A nanobody against the BrnT family toxin from Spirochaetia

A phenylalanine on one strand of the BrnT family toxin from Spirochaetia offered an aromatic face to a nanobody binder. It lay beside a hydrophobic run of leucine, isoleucine and methionine, with acidic residues nearby.

Target sequence: MIKFEWDNNKNLINIKKHKISFEDAIYVFSDKNALIMKDEEHSDYEDRFITMGNIKRKFIIVVVHTDRTKNSNEEVIRIISARYATKNEINQYYNRGNHE

Starting nanobody: QVQLQESGGGLVQAGGSLRLSCTTSGFTSSINALSWFRQAPGEEREFVGAIFVSGSTGYYADSVKGRFTISRDNAKNTFYLQMNSLKTEDTAVYYCAASTRRMITLTSPDYYDYWGQGTQVTVSS

Folding the sequences together gives this model.
């Protein structure tokens, strides 16, 4: 079972700054084609990741999150920030460049 | 240079358990993700689960969540799949795979460039 969590104040700041709520951002994890990168600079004490994917079949977003196993069968994803992808990031999402 | 070797497959009754091992060799510190896939006869390879080498969180297909667990022993360069509450539908050849790519889709075989030979798991009713 996957649970999502976040700091409510960070969600409000994210809406104001980036025009994306964390409630909408979690749908990136439903994108089977999402690209995931581990954030090595911030992962010494936690599993921090950057996930780029599609929401609402229309927008490419970038979500910074941590992942942890809470119980033997329970996974928790903490949303840290979310923003729309840049033009270059959108191209990377669609081009799958290292594949060929 | 790079090799992955699976072991631990076999015949087991439904409801039973098996632990698969994947030993890695010839890799430098450039492995990003390790995964298990499985393939039944006549079917495409199916994602089972994965872990990032630097992380501790496992990611699992819905069909195995709560029953299968991935773990690692870095000292032994060994990657495990603990399979509990096995069902006949789990019968397949199980492959370990590795990706050195920095950004990947965890569930896609196309993102894993290194594969083991596979080990047979057969679950009888």
């Amino acid at each position: 079972m996957i649970k999502f969590e976040w700091d409510n104040n960070k969600n409000l700041i994210n809406i104001k700054k980036h025009k994306i709520s964390f409630e909408d951002a979690i749908y990136v994890f439903s994108d089977k084609n999402a690209l995931i990168m581990k954030d090595e600079e911030h992962s010494d004490y936690e599993d921090r990741f950057i996930t780029m994917g599609n929401i609402k079949r229309k927008f490419i977003i970038v979500v910074v999150h941590t992942d942890r196993t809470k119980n033997s069968n329970e996974e928790v994803i903490r949303i840290i920030s979310a923003r729309y992808a840049t033009k270059n990031e959108i191209n990377q999402y669609y081009n799958r460049g290292n594949h060929e | 240079q790079v090799q992955l070797q699976e072991s631990g497959g076999g015949l087991v009754q439904a409801g039973g358990s098996l632990r698969l091992s994947c030993t890695t060799s010839g890799f430098t510190s450039s492995i990003n993700a390790l995964s298990w896939f499985r393939q039944a006869p006549g079917e495409e390879r199916e994602f089972v689960g994965a872990i990032f080498v630097s992380g501790s969180t496992g990611y699992y297909a819905d069909s195995v969540k709560g029953r299968f667990t991935i773990s690692r022993d870095n000292a032994k360069n060994t990657f495990y799949l603990q399979m509990n509450s096995l069902k006949t539908e789990d019968t397949a050849v199980y492959y370990c795979a590795a990706s050195t790519r920095r950004m990947i889709t965890l569930t896609s075989p196309d993102y894993y460039d290194y594969w083991g030979q596979g080990t047979q798991v057969t679950v009888s009713s």

Numbering runs sequentially along each chain and follows no antibody scheme. At the outset, Phe52 in the binder's CDR2 loop rested against target Ile36, Lys38 and Phe49, while binder Ser56, Thr57 and Tyr59 made hydrogen bonds around target Asp47 and Asp67. The CDR3 loop lay along target Ala34 to Met37. All structures and binding changes described here were computed, and none was measured in a laboratory.

1. The first candidate combined G55Q, Y59K and R102M, and computed binding went down sharply from the starting level. Binder Gly55 had only grazed target Lys38 and Asp47, whereas Tyr59 had hydrogen-bonded to target Asp67 and Arg102 had leaned on target Met37. The candidate could not be placed reliably, so its new contacts were unknown and no single substitution could be blamed.

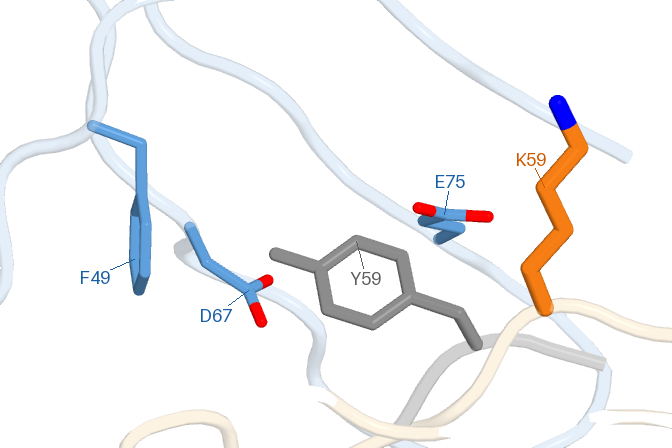
Y59K is shown with the old side chain in gray, the new one in orange, and target Phe49, Asp67 and Glu75 in blue. Only one of the repeated predictions is pictured each time, with dashes for its possible hydrogen bonds; a bond that most other predictions lack is treated as absent in the text.

2. With F52D, S54E and T57K, computed binding fell steeply. Binder Phe52 had occupied the largely hydrophobic patch, Ser54 had touched target Lys38, and Thr57 had hydrogen-bonded to target Asp47 and the Asp67 backbone. No dependable complex emerged, perhaps because the new charges were costly to remove from water.

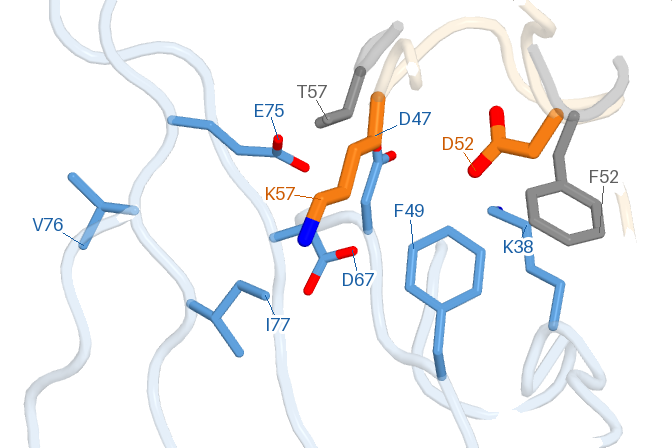
T57K and F52D are overlaid on the earlier pose, near target Lys38, Asp47, Phe49 and Asp67.

3. S56H, Y59H and R102E together sent computed binding up. Binder Ser56 and Tyr59 had hydrogen-bonded to target Asp47 and Asp67, respectively, but the histidines only brushed those residues. Glu102 lay against target Met37, as the arginine had. These contacts did not explain the gain. The candidate became the current lead, carrying all three substitutions forward.

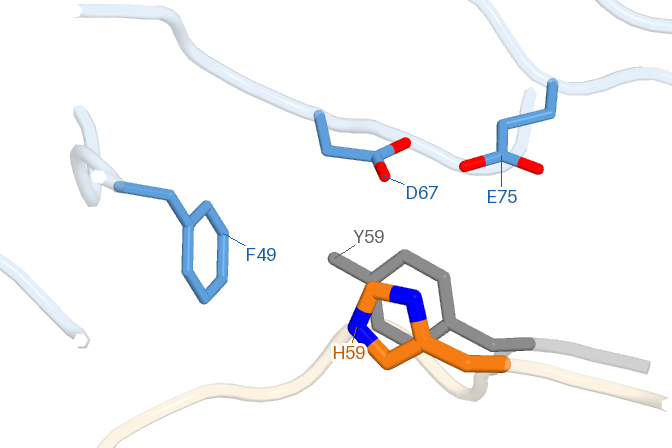
Y59H is shown beside target Phe49, Asp67 and Glu75.

4. Adding A33V in CDR1 raised computed binding. Neither alanine nor valine kept steady contact with the target, but binder Phe52 now also reached target Met37, and binder Met103 reached target Ile36. The larger side chain may have supported the contacting loops from behind. Val33 was retained in the current lead.

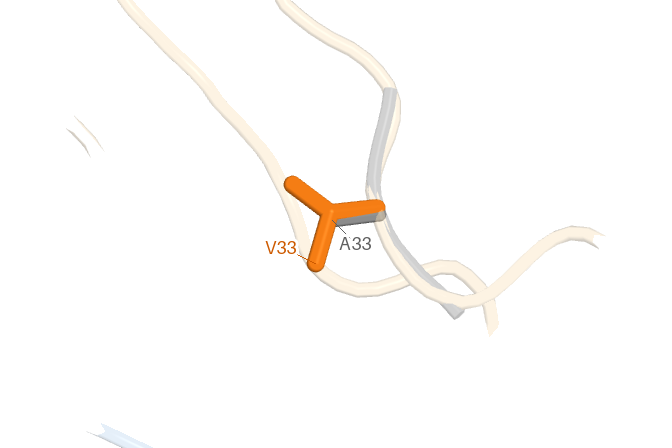
A33V is shown with no target residue close enough to be drawn.

5. On substituting I104Y in CDR3, computed binding dropped far below that of the current lead. Binder Ile104 had formed a backbone-to-backbone hydrogen bond with target Ile36, and the tyrosine candidate had no trustworthy placement. Tyrosine can make the same backbone bond, so its bulky ring was the likelier obstacle.

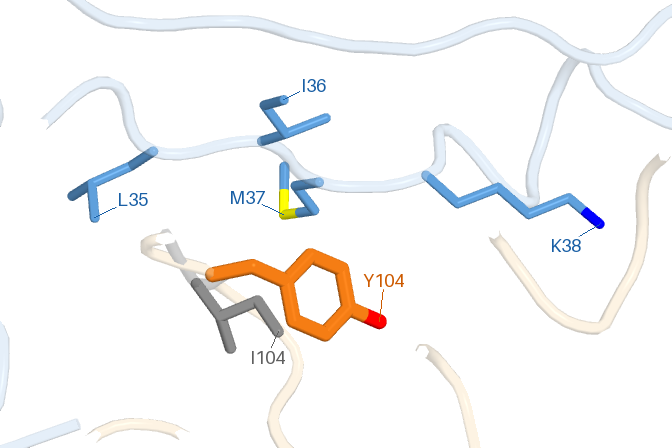
I104Y is shown along target Leu35, Ile36, Met37 and Lys38.

6. I104L, at the same position, moved computed binding up. Leucine preserved the backbone bond to target Ile36, and binder Thr57 gained contact with target Phe49. Moving the side-chain branch one carbon away from the backbone may have eased the fit without adding bulk. This candidate became the current lead.

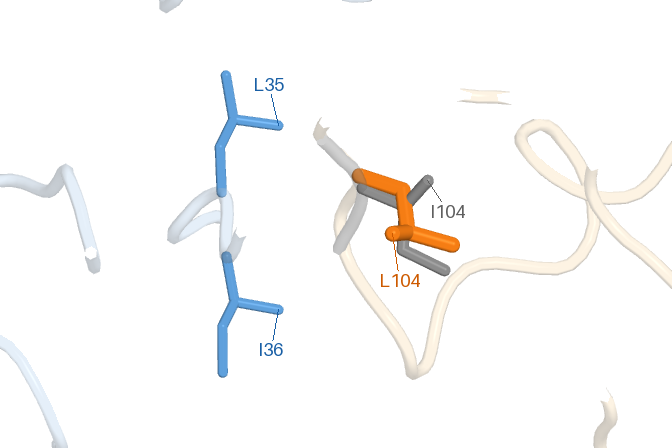
I104L is shown next to target Leu35 and Ile36.

7. S54D left computed binding about level. In the current lead, binder Ser54 hydrogen-bonded to target Glu40, whereas aspartate merely skimmed target Lys38. Either that bond contributed little or attraction to the lysine offset its loss. Serine was kept.

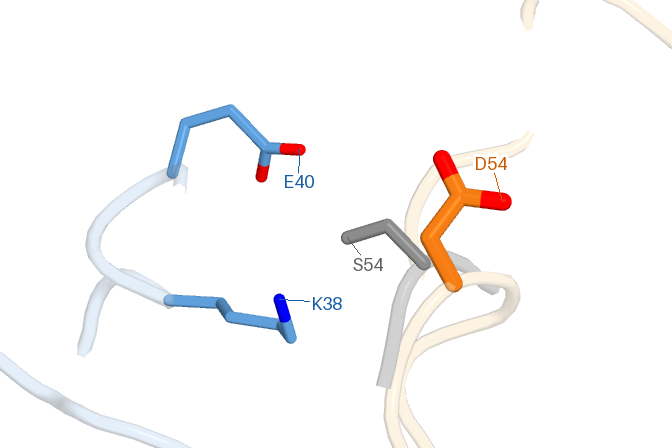
S54D is shown with target Lys38 and Glu40.

8. After R101K, computed binding was essentially unchanged. Binder Arg101 had made glancing contact with target Arg96, and lysine made equally faint contact with target His99. Exchanging one positive side chain for another at the margin apparently mattered little, and the current lead stood.

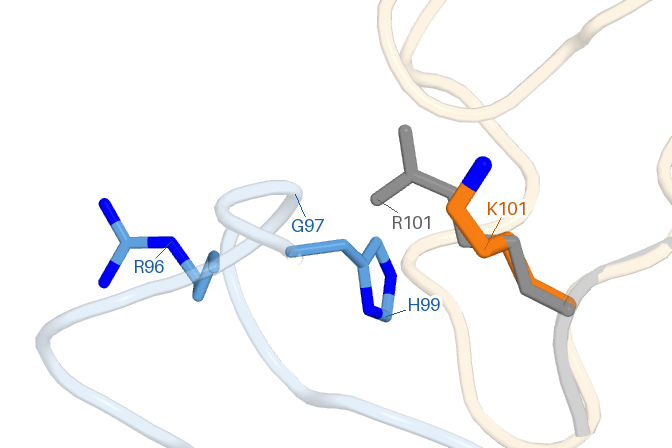
R101K is shown near target Arg96, Gly97 and His99.

9. F52Y drove computed binding down sharply. Binder Phe52 had nestled among target Ile36, Met37, Lys38 and Phe49, but with tyrosine no reliable arrangement was found. The only addition was a hydroxyl, which suggested that this patch lacked either the room or a hydrogen-bond partner for it.

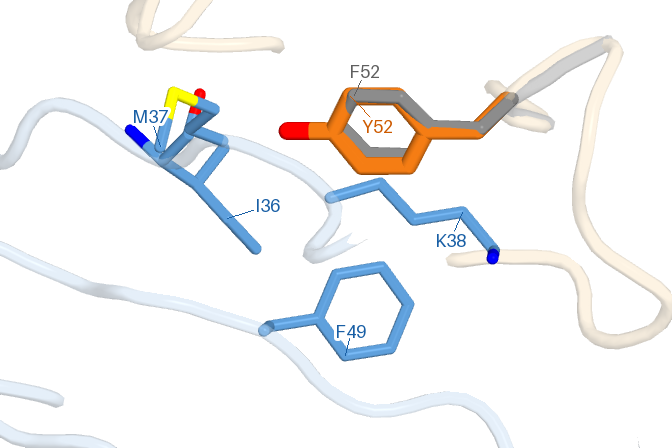
F52Y is overlaid on the earlier pose, among target Ile36, Met37, Lys38 and Phe49.

10. For F52I with T105E and T107E, computed binding went down by a wide margin, and the binding geometry was uncertain. The candidate gave up both the Phe52 ring and Thr105, which had hydrogen-bonded to the target backbone at Asn33 and Ala34. Binder Thr107 had scarcely reached target Lys32. Either of the first two losses could have mattered, but their effects were not separated.

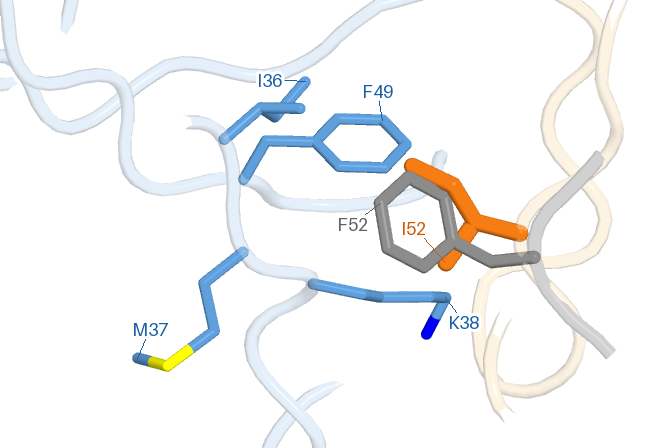
F52I is superimposed on the earlier pose, with target Ile36, Met37, Lys38 and Phe49.

11. R101Q, M103E and L104K lowered computed binding greatly. Binder Arg101 had been peripheral, but Met103 had spread across target Leu35, Ile36 and Met37, next to the backbone bond made by Leu104. The new contacts could not be established. Charges at 103 and 104 plausibly suited this hydrophobic strand poorly.

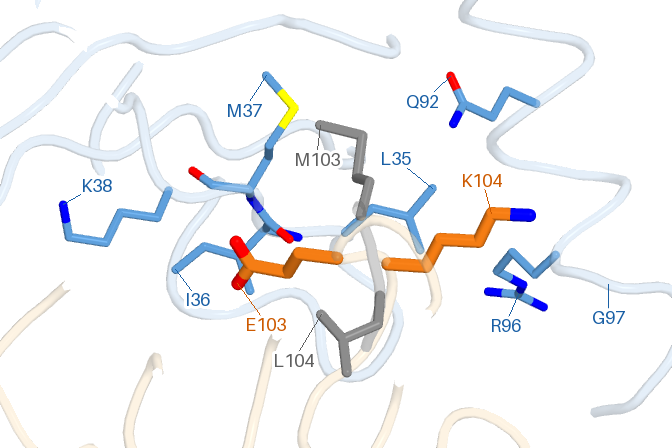
M103E and L104K are laid onto the earlier pose, near target Leu35, Ile36, Met37 and Arg96.

12. When T57H, T105Y and D110T were combined, computed binding plunged. Binder Thr57 had bridged target Asp47 and Asp67 while touching Phe49, binder Thr105 had held the target backbone, and Asp110 had rested on target His99. No convincing complex remained. Rings may have been unable to reproduce the threonines' short-reach hydrogen bonds, although neither was tried alone.

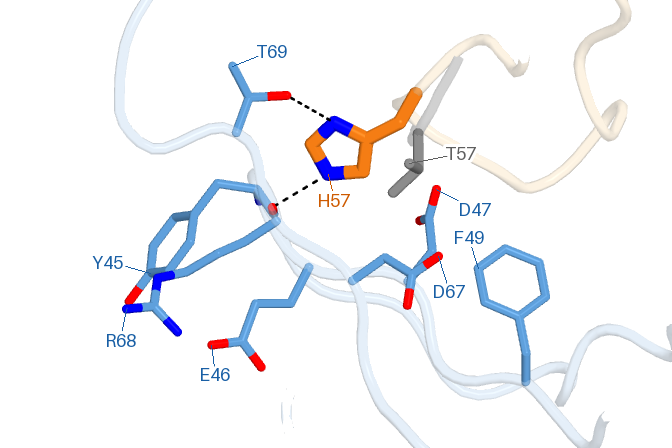
T57H is shown with target residues including Asp47, Phe49 and Asp67.

13. S54Q, H56R and E102Y brought a large fall in computed binding. Binder Ser54 had bonded to target Glu40, His56 by this stage made a backbone hydrogen bond to target Asp47, and Glu102 only grazed target Ile36 and Met37. With no secure placement for the candidate, these modest contacts left the fall unexplained.

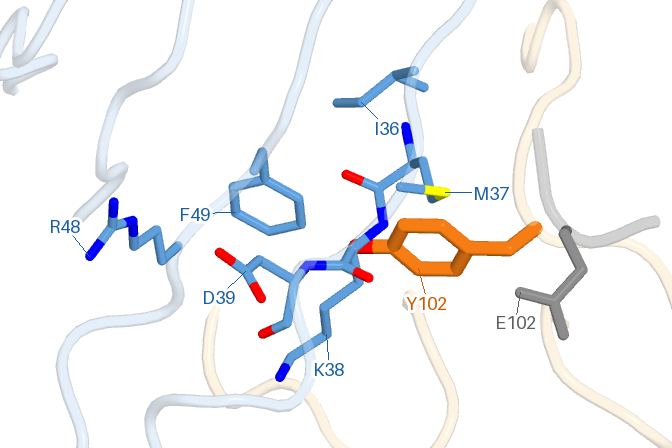
E102Y is overlaid on the earlier pose, near target Ile36, Met37, Lys38 and Phe49.

14. With H56M, computed binding held about steady. Methionine kept the backbone hydrogen bond to target Asp47 and added packing against target Tyr45, Glu46 and Asp47. The extra contact brought no clear predicted benefit, so histidine stayed.

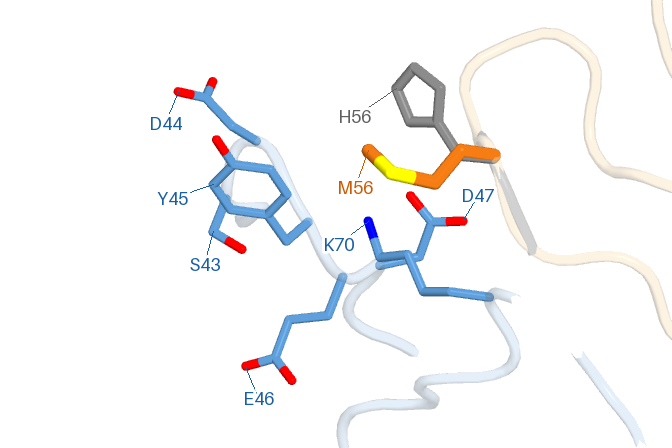
H56M is shown beside target Tyr45, Glu46, Asp47 and their neighbors.

15. H56E made no appreciable difference to computed binding and was not adopted. The backbone bond to target Asp47 survived despite the like charges. An interaction made through the main chain would explain why histidine, methionine and glutamate served similarly here.

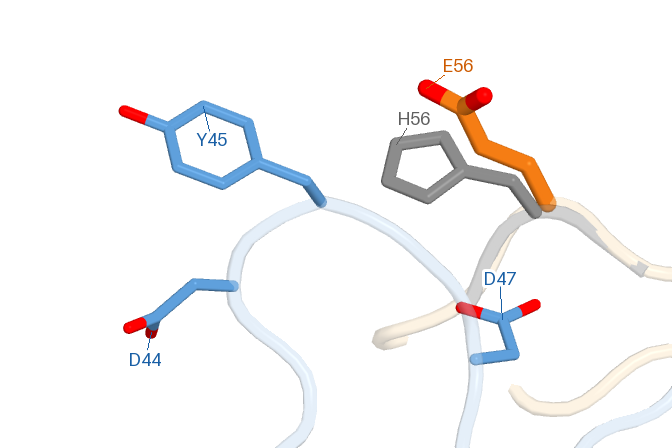
H56E is shown with target Asp44, Tyr45 and Asp47.

16. G55Y, L104G and Y111E took computed binding far down. Unlike glycine, binder Tyr55 packed broadly, including against target Lys38 and Phe49, and hydrogen-bonded to target Ser43 and the backbones of Asp39 and Arg48. Gly104 retained the bond to target Ile36. Glu111, however, lost the tyrosine's packing on target Leu35 and Arg96 and its bond to the Arg96 backbone. Binder Thr57 and Thr105 also lost their bonds to the target backbone. These scattered losses appeared to outweigh the local gain.

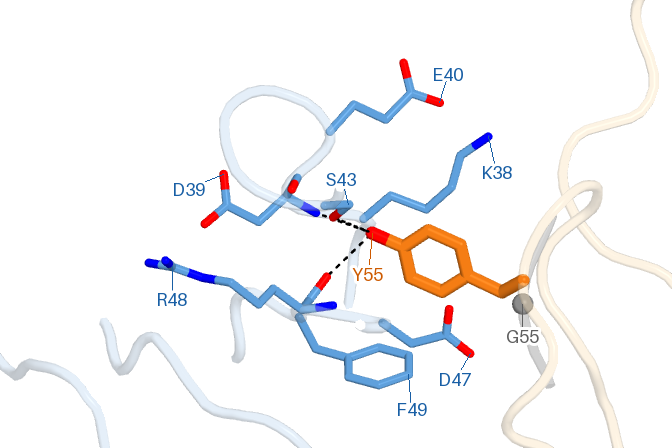
G55Y is shown among target Lys38, Asp39, Ser43, Asp47, Arg48 and Phe49.

17. A candidate bearing R101F, E102G and D110Q saw computed binding go down steeply. Binder Arg101 and Glu102 had touched the target only lightly, and Asp110 had lain against target His99. No credible geometry was obtained. The glycine or the altered charges might have disturbed the shape of CDR3, but the contacts did not identify a cause.

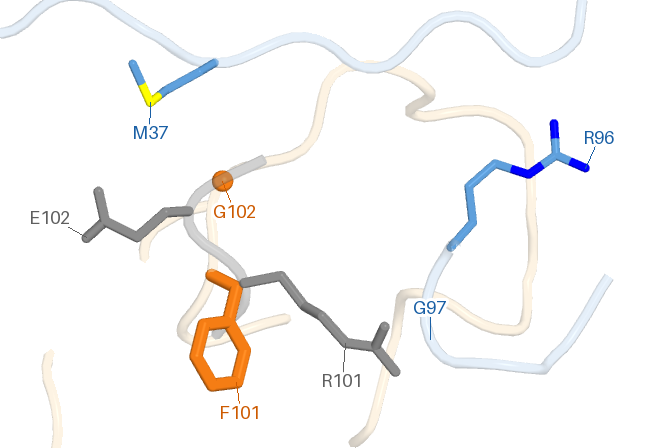
R101F and E102G are laid onto the earlier pose, with target Met37, Arg96 and Gly97.

The best design overall was candidate 6, carrying A33V, S56H, Y59H, R102E and I104L. Its computed binding was far above that of the starting nanobody, and its interface was predicted with moderate confidence.

Final nanobody: QVQLQESGGGLVQAGGSLRLSCTTSGFTSSINVLSWFRQAPGEEREFVGAIFVSGHTGHYADSVKGRFTISRDNAKNTFYLQMNSLKTEDTAVYYCAASTREMLTLTSPDYYDYWGQGTQVTVSS

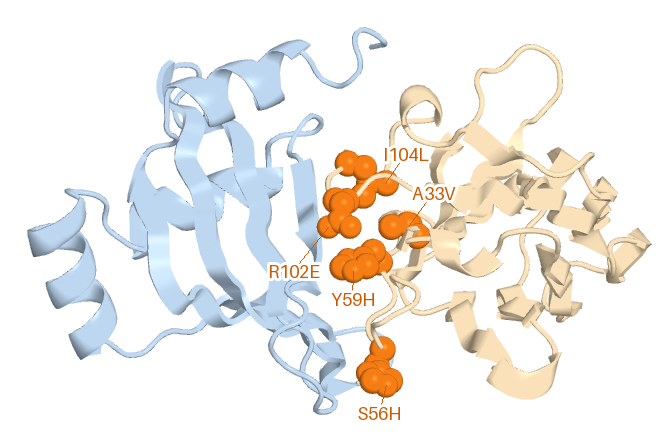
The whole final complex is shown with the target in pale blue, the binder in pale orange and the side chains that differ from the start as orange spheres.

The predictions favored a binder that covered the target's hydrophobic strand and Phe49, with hydrogen bonds on either side. The clearest preferences, each isolated by a single substitution, were phenylalanine over tyrosine at binder position 52, leucine over isoleucine or tyrosine at 104, and valine over alanine at 33, outside the contact surface. Contacts and combined substitutions pointed less firmly to hydrophobic Met103, small hydroxyl-bearing Thr57 and Thr105, and aromatic Tyr111. In the final model, binder Leu106 also lay on target Ile36, His59 met target Phe49, and framework Lys65 formed a salt bridge with target Glu75, though none was probed alone.

Binder positions 54, 56 and 101 tolerated the single substitutions tried without predicted gain. The predictions argued against a tyrosine at 52 or 104 and, more tentatively, against charges at 52, 103 or 104, rings in place of the two threonines, and new contacts won at the expense of the existing hydrogen bonds to the target backbone.